User: The site on this HTH HARE-type domain-containing protein from Amniota mixes greasy side chains with acids, amides and loop backbone. How does an antibody Fv cover the greasy parts while satisfying the polar ones?

The target sequence is: MKEMKQRRKKERTWAEAARLVLENYSDAPMTPKQILQVIEAEGLKEMRNGTSPLACLNAMLHSNSRGGDGLFYKLPGRISLFTLK

The starting Fv is: VH: QVQLQQPGAELVKPGASVKLSCKASGYTFTTEFMNWVKQRPGQGLEWIGNIFPYDGKTNYNEKFKRKATLTVDTSSSTAYMQLSSLTSDDSAVYYCVRMELSLLEFDYWGQGTLVTVSA VL: DIVMTQAAPSVSVTPGESVSISCRSSKSLQNKYGVTRLYWFLQRPGQSPQLLIYRVSYRFSGVPDRFSGSGSGTAFTLRISRVEAEDVGVYYCLQSLRSTATFGAGTKLELK

Predicted structure:
């Protein structure tokens, strides 16, 4: 945990933070709320004022899972679950 | 409130199979792991395996891979473990245990089912 | 396969004093980013196990601060200060570095 925060030299994007979660913390596909809980608990991204973290993360995940070139895969179903491609 | 309900006991014959249930409530069943743990009388804990209910994918302790089969019924929020070819070594308490995925906490345990394998 | 060793099968302590319980792994439990999936559980007589500590040092909700976890790599310690009668039971460590898990054999805490 301290090592992760000490290595943070430049502000991470939501996509970079979510990738770190899904690559290194997750044993399974995760909801945006679950991903955000890890990002907050491990300090993987600084939050900016005037925005909803969950709304920002959710928008990025859905946007970055459309088409063939996205970083994330959204599993089919009512519950939005994401994994890495 | 998260709850995991297990039957208290099962009495079975050697060579038979038994299917143990774990009914979950109070959370979104499909998005957290369900784990199973064995404890023989007076002995320690052994991890058997887990299942992710959304897609049914399993991970097994190699020791139990030919003994236990984990499944779920998502419509009833129930996890199952079938134990096959029962012997006296299978007499134990079997717990179901939720692992919360975000913080990786093994946070809720069922009360356990005592399986007794007796001729 | 990762073997978890709790060298002491039991410890005895006078109520009000402190005790430490050790757990060692056959491999480092730390991943690339420093996350260590090491847990401590208490099983009181006649009860299901309950989570005390997750990821080495985080106390689970409702666990008193006289329980603390520490360690890194392959060596881990649960410390219990001001031991009370309700702390009697068996303490297990668990690793879950990958999608599988392994318990230590347990250490029974008894009062003198």
């Amino acid at each position: 945990m301290k090592e992760m925060k000490q290595r943070r030299k430049k502000e991470r994007t939501w996509a970079e933070a979510a990738r770190l979660v899904l690559e290194n913390y997750s044993d399974a596909p995760m909801t945006p709320k679950q991903i955000l809980q890890v990002i907050e608990a491990e300090g993987l991204k600084e939050m900016r004022n005037g925005t909803s973290p969950l709304a920002c993360l959710n928008a990025m995940l859905h946007s970055n899972s459309r088409g063939g070139d996205g970083l994330f895969y959204k599993l089919p179903g009512r519950i939005s679950l994401f994994t890495l491609k | 409130q998260v709850q995991l309900q297990q039957p208290g006991a099962e009495l079975v014959k050697p060579g038979a199979s038994v299917k143990l249930s774990c009914k979950a409530s109070g959370y979104t069943f499909t998005t957290e792991f369900m784990n199973w743990v064995k404890q023989r009388p007076g002995q320690g804990l052994e991890w058997i395996g887990n299942i992710f209910p959304y897609d049914g994918k399993t991970n097994y302790n190699e020791k139990f891979k030919r003994k236990a089969t984990l499944t779920v019924d998502t419509s009833s929020s129930t996890a199952y473990m079938q134990l096959s070819s029962l012997t006296s070594d299978d007499s134990a308490v079997y717990y179901c245990v939720r692992m919360e995925l975000s913080l990786l906490e093994f946070d809720y345990w069922g009360q356990g089912t005592l399986v007794t394998v007796s001729a | 396969d990762i073997v978890m060793t709790q060298a002491a099968p039991s410890v005895s302590v006078t109520p009000g004093e402190s005790v430490s319980i050790s757990c060692r792994s056959s491999k480092s439990l730390q991943n690339k980013y420093g996350v260590t999936r090491l847990y401590w559980f208490l099983q009181r007589p006649g009860q299901s196990p309950q989570l005390l500590i997750y990821r080495v040092s985080y106390r689970f909700s409702g666990v008193p601060d006289r329980f603390s976890g520490s360690g890194s790599g392959t060596a881990f310690t649960l410390r219990i200060s001001r031991v009370e009668a309700e702390d009697v039971g068996v303490y297990y460590c668990l690793q879950s570095l990958r999608s599988t898990a392994t318990f230590g054999a347990g250490t029974k805490l008894e009062l003198k």

Advisor: Each mutation tests that balance against the running best. All structures and outcomes here are computed rather than measured, so real binding may differ. Numbering is sequential along each chain, not by an antibody scheme. HC and LC mark the binder's heavy and light chains, and residues with neither label are the target's.

User: What is the expected effect of HC M99F, HC S102A and LC Y33F?

Advisor: They are expected to enhance binding, and all three carry forward. In the third heavy-chain loop, HC A102 gives up serine's hydrogen bonds to Q34 and Q37 but still rests against both, while HC F99 only grazes D27, as methionine did. In the first light-chain loop, LC F33 keeps N24 and trades L20 for E23. These contacts don't explain the gain, and no single mutation can take the credit.

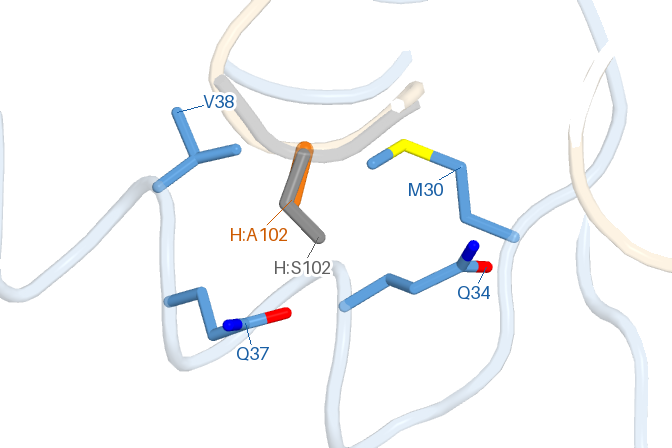
HC S102A beside target M30, Q34, Q37 and V38, with the old side chain gray, the new one orange and target residues blue. Each close-up shows one of several predicted models, with close polar atoms joined by dashes; the text goes by what most predictions agree on, which may be fewer bonds.

User: HC F33I: keep or toss?

Advisor: Keep; predicted binding improves. In the first heavy-chain loop, isoleucine covers D27 and A28 just as phenylalanine did. Meanwhile HC F52 gains contact with P29 and L81, and HC F99 settles against D27. The smaller side chain may let its neighbours sit closer.

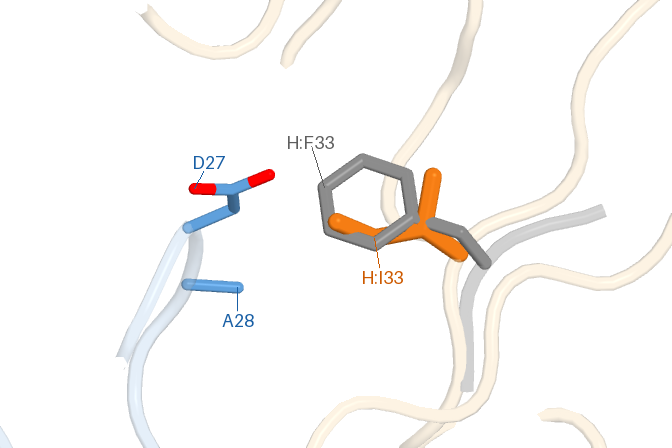
HC F33I with target D27 and A28.

User: Suppose LC R55A were present. Would this be a poorer binder?

Advisor: Yes, a poorer one in the prediction. This arginine in the second light-chain loop forms a salt bridge with E42, whereas alanine makes no lasting contact. LC F33 also loses Y25 and L44, so the charge pair may help hold this side of the interface in place.

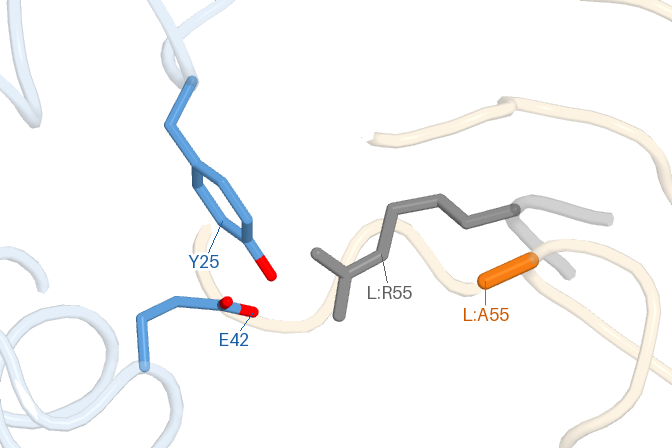
LC R55A with target Y25 and E42.

User: Does HC Y54D make it a weaker binder?

Advisor: Yes, it is predicted to be far weaker. From the second heavy-chain loop, tyrosine lies against L75, I79 and L81 and hydrogen-bonds to the P76 backbone. With aspartate, no reliable binding arrangement emerges. A short, charged side chain is probably a poor cover for that hydrophobic patch.

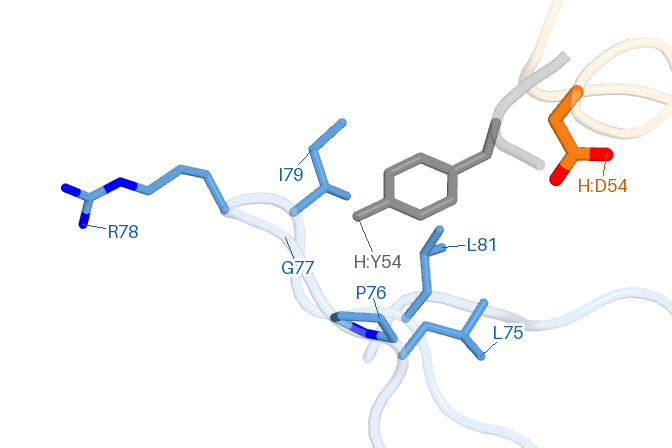
HC Y54D with target L75, P76, I79 and L81.

User: After HC F52W, how well does it bind?

Advisor: Much less well, by the prediction. Also in the second heavy-chain loop, tryptophan keeps phenylalanine's contacts with A28, P29 and L81 and adds L75. But HC I33 loses A28, HC F99 loses D27 and HC L101 loses M30. The larger ring seems to gain its contact by pushing its neighbours off the target.

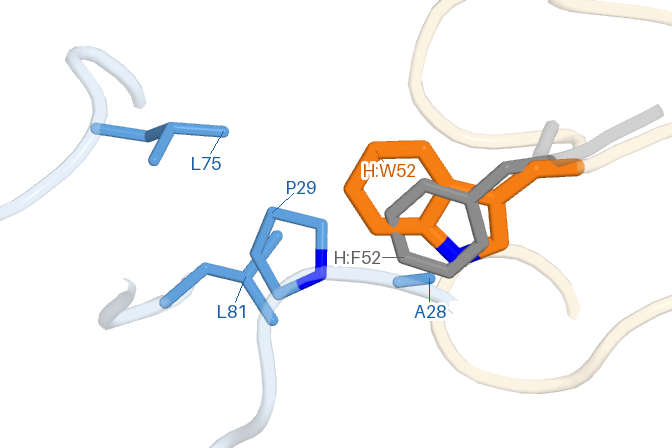
HC F52W with target A28, P29, L75 and L81.

User: If we make HC T31V, HC I33L and HC F106Y, do we lose affinity?

Advisor: No, predicted affinity is about the same, and the running best stands. In the first heavy-chain loop, HC V31 keeps the I79 contact and the hydrogen bond to Q34, which uses the binder's backbone and needs no hydroxyl. HC L33 holds D27 but drops A28, and HC 106 has no steady contact with either ring. HC F99 and LC S99 lose D27, at little apparent cost.

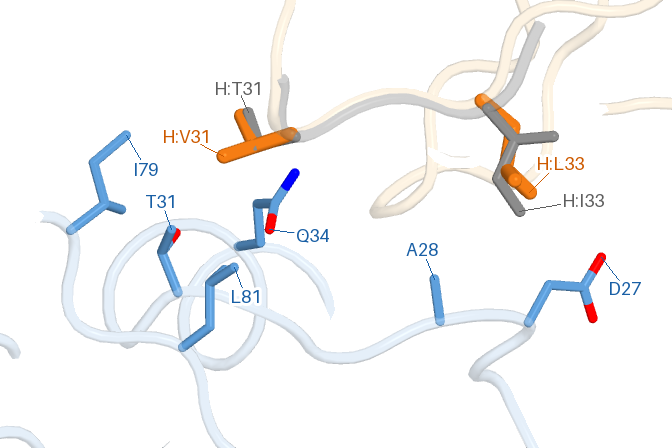
HC T31V and HC I33L with target D27, A28, Q34 and I79.

User: What is the expected effect of HC E32H?

Advisor: It is expected to diminish binding. This glutamate in the first heavy-chain loop hydrogen-bonds to Q34, which histidine only brushes. HC L101 also loses M30, and LC F33 loses Y25 and L44. A flexible carboxylate probably meets the glutamine's amide more readily than a rigid ring does.

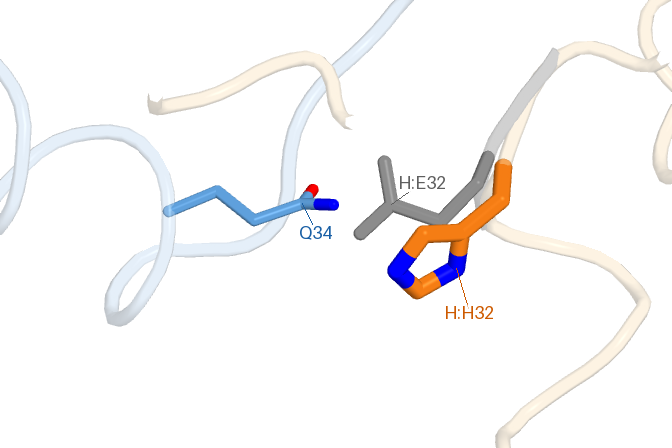
HC E32H with target Q34.

User: LC F33Y: keep or toss?

Advisor: Either, as predicted binding hardly changes, so phenylalanine stays. Both rings lie against L20, N24 and Y25. Tyrosine adds a hydrogen bond to R12 but loses L44, perhaps an even trade.

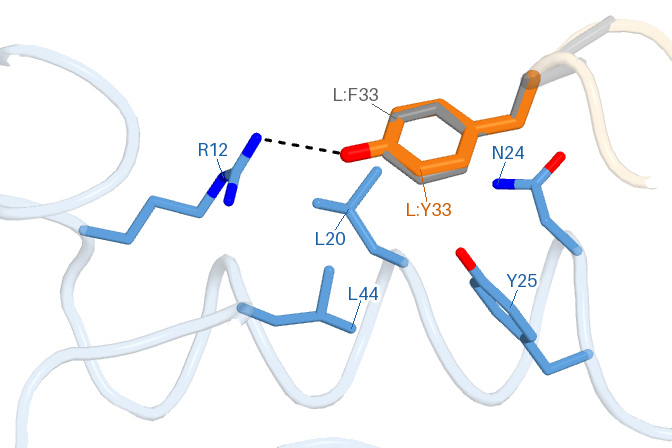
LC F33Y with target R12, L20, N24, Y25 and L44.

User: Suppose we had HC F52L. Would the binder be poorer?

Advisor: Yes, far poorer in the model. Leucine keeps A28 but loses P29 and L81, while HC I33 slips off A28, HC L101 off M30 and LC S99 off D27. Since tryptophan also fares badly, this spot seems to need phenylalanine's size and flat shape as well as its hydrophobicity.

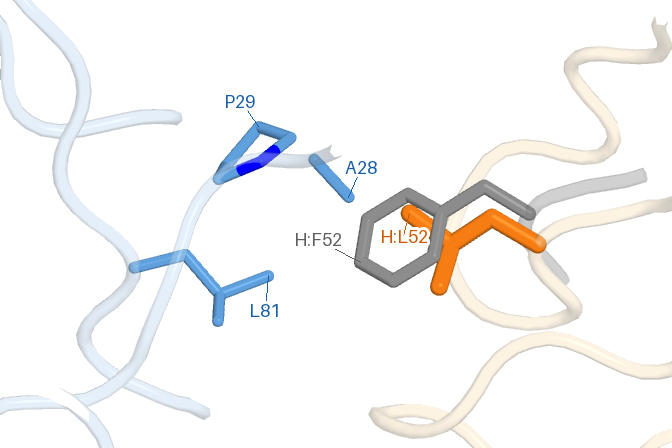
HC F52L with target A28, P29 and L81.

User: Do HC Y54L, HC L103R and LC S99R weaken binding?

Advisor: Yes, predicted binding is much weaker, and the model cannot place the binder with confidence. The mutations remove the tyrosine over L75, I79 and L81, put a charge where HC L103 skims Q37 and A41, and replace a serine in the third light-chain loop that hydrogen-bonds to D27. Losing the tyrosine is a plausible cause, given HC Y54D, but the three effects can't be separated.

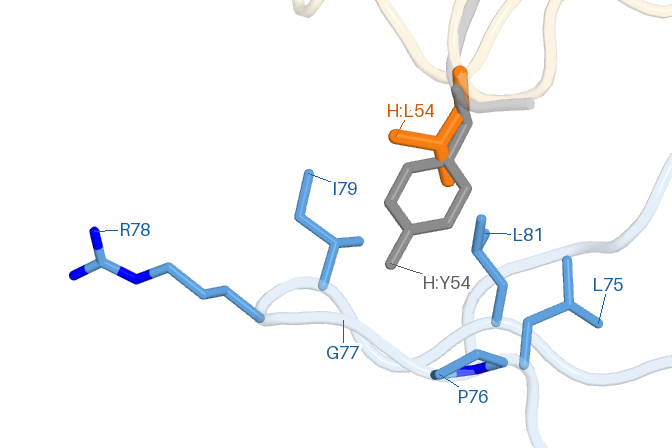
HC Y54L with target L75, P76, I79 and L81.

User: How well does it bind after HC T31N, HC F99S and LC R55Y?

Advisor: It is expected to bind far less well, and no trustworthy complex emerges. The original residues touch I79 and Q34, D27, and E42, respectively. Tyrosine cannot replace the salt bridge to E42, which probably contributes, though the two polar replacements may matter too.

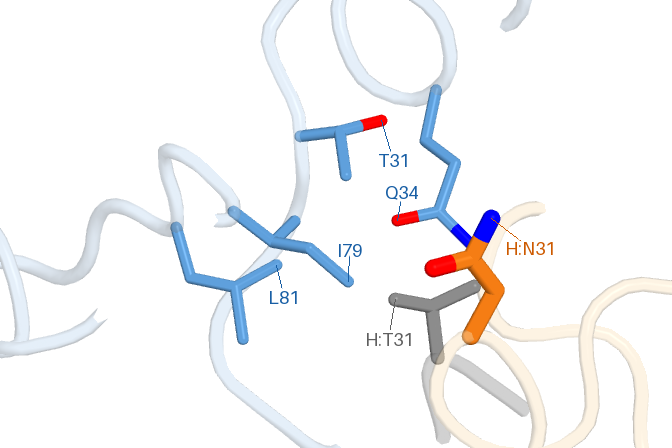
HC T31N laid onto the earlier design's pose, with target T31, Q34, I79 and L81.

User: With HC L101Q and LC L97F, do we lose affinity?

Advisor: No, we are predicted to gain it, and both join the running best. In the third heavy-chain loop, leucine lay against D27, A28 and M30. Glutamine keeps M30 and hydrogen-bonds to the P29 backbone. HC T31 gains contact with the target's T31, while HC F99 loses D27 and HC A102 loses Q34. Satisfying a backbone polar group is an appealing explanation, but LC 97, though without steady target contact before or after, could help indirectly.

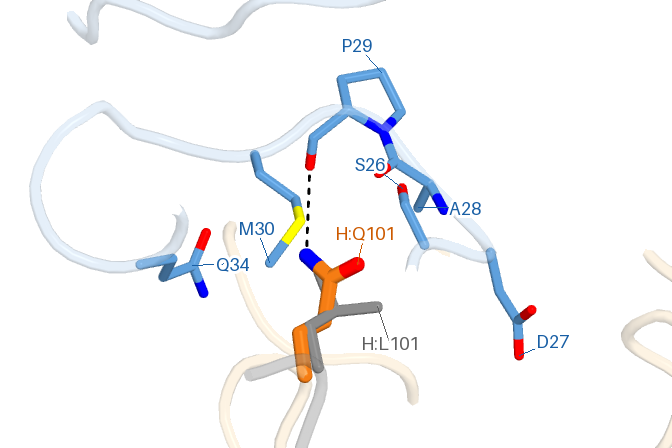
HC L101Q with target D27, A28, P29 and M30.

User: What effect is expected from HC T31Q and LC R55I?

Advisor: They are expected to reduce binding. HC Q31 keeps its backbone bond to Q34 and touches the target's T31, but loses I79. LC I55 gives up the salt bridge to E42, and HC A102 regains Q34. The lost charge pair is the likelier cause, since LC R55A alone is also unfavorable.

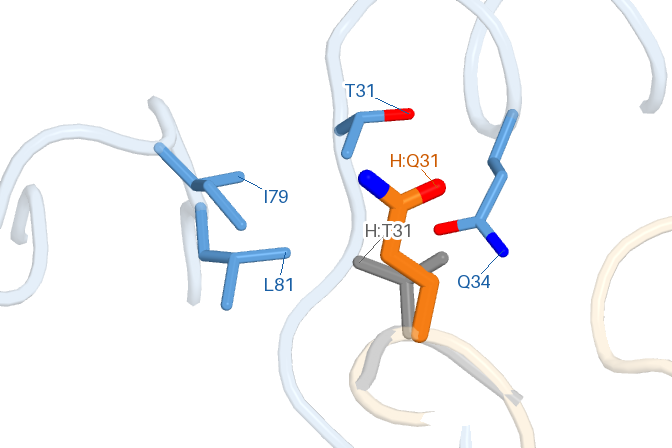
HC T31Q with target T31, Q34, I79 and L81.

User: HC Y54W, HC L103F and LC N31W: keep or toss?

Advisor: Toss; predicted binding worsens sharply. HC W54 keeps L81 but shifts onto A28 and P29, leaving L75, I79 and the P76 hydrogen bond. It may crowd HC F52, which loses P29, and HC I33, which loses both its contacts. HC F103 presses on A41, which leucine only skimmed. In the first light-chain loop, LC W31 loses asparagine's hydrogen bond to the N24 backbone. The blame may be shared.

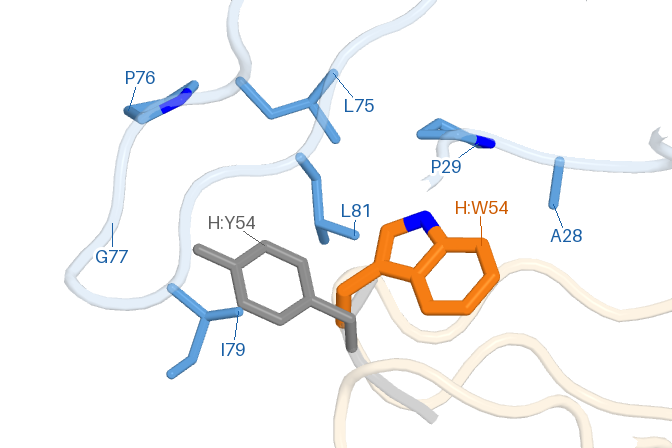
HC Y54W with target A28, P29, L75, P76, I79 and L81.

User: Suppose HC F52V and LC F33Q were present. Would it bind more poorly?

Advisor: Yes, much more poorly, as modelled. HC V52 reaches only A28, losing P29 and L81. LC Q33 keeps N24 and Y25 but leaves L20 and L44. HC Q101 picks up A28, yet HC T31 and HC Y54 both lose I79, and HC T31 leaves the target's T31. Removing two rings probably uncovers hydrophobic surface in both places.

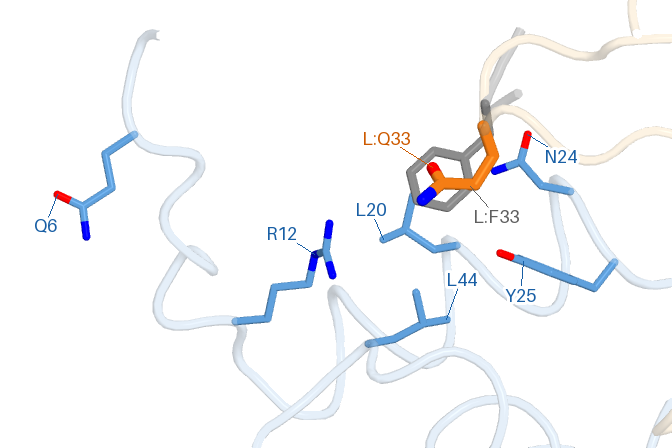
LC F33Q with target L20, N24, Y25 and L44.

User: Do HC T31S, HC L104G and LC Y58L make it weaker?

Advisor: Not weaker, just about equivalent in the prediction, so the running best is unchanged. HC S31 keeps the backbone bond to Q34 but loses I79 and the target's T31. HC G104 gives up Y25, and LC 58 has no steady contact either way. HC Q101 gains A28 and HC A102 gains Q34, which may offset the losses.

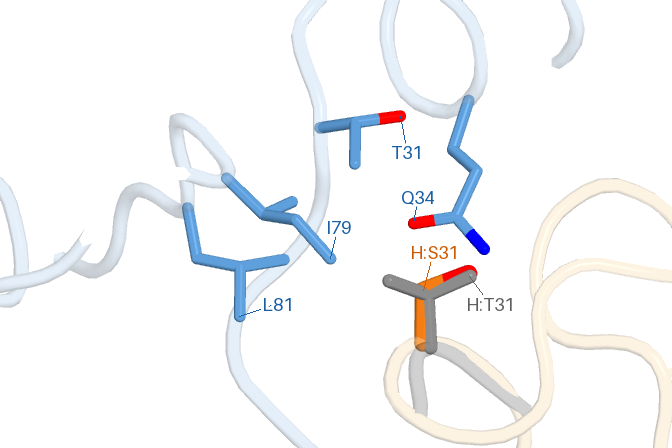
HC T31S with target T31, Q34, I79 and L81.

User: After HC T31S and HC F52L, how well does it bind?

Advisor: Far less well, according to the model. HC S31 again keeps only its bond to Q34. HC L52 holds A28 and P29 but misses L81, and HC I33 loses D27, though HC Y54 gains a hydrogen bond to the I79 backbone. Leucine is the likely cause, since it does badly alone and the serine is tolerated in the previous round.

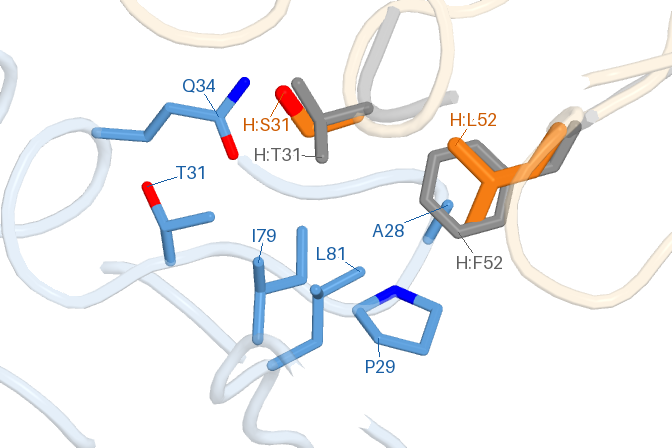
HC F52L and HC T31S with target A28, P29, T31, Q34, I79 and L81.

User: Which design is best overall?

Advisor: The one carrying HC F33I, HC M99F, HC L101Q, HC S102A, LC Y33F and LC L97F. It is predicted to bind far better than the start, with a confidently modelled interface.

Its sequence is: VH: QVQLQQPGAELVKPGASVKLSCKASGYTFTTEIMNWVKQRPGQGLEWIGNIFPYDGKTNYNEKFKRKATLTVDTSSSTAYMQLSSLTSDDSAVYYCVRFEQALLEFDYWGQGTLVTVSA VL: DIVMTQAAPSVSVTPGESVSISCRSSKSLQNKFGVTRLYWFLQRPGQSPQLLIYRVSYRFSGVPDRFSGSGSGTAFTLRISRVEAEDVGVYYCLQSFRSTATFGAGTKLELK

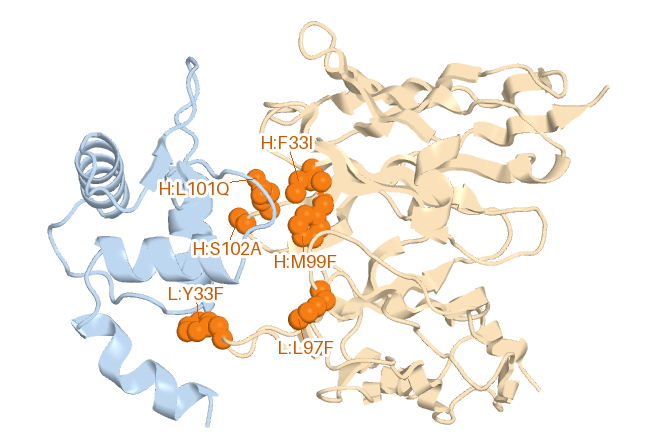
The whole final complex, with the target pale blue, the binder pale orange and side chains that differ from the start as orange spheres.

User: What does this target want from a binder?

Advisor: The predictions favor two closely fitted rings: phenylalanine at HC 52 over A28, P29 and L81, and tyrosine at HC 54 over L75, I79 and L81, bonded to the P76 backbone. Beside them, isoleucine suits HC 33 better than phenylalanine, and either phenylalanine or tyrosine at LC 33 covers L20, N24 and Y25.

Among polar contacts, they favor glutamate at HC 32 for Q34 and arginine at LC 55 for E42. Glutamine at HC 101 and alanine at HC 102 belong to improved designs, though neither is tested alone. LC R37 and LC S99 meet D27, and LC N31 meets the N24 backbone, but their separate worth is unknown. HC 31 appears to tolerate small side chains, probably because its hydrogen bond comes from the backbone.

The changes to avoid are enlarging or shrinking HC F52, replacing HC Y54, and removing the partners of Q34 and E42 at HC 32 and LC 55.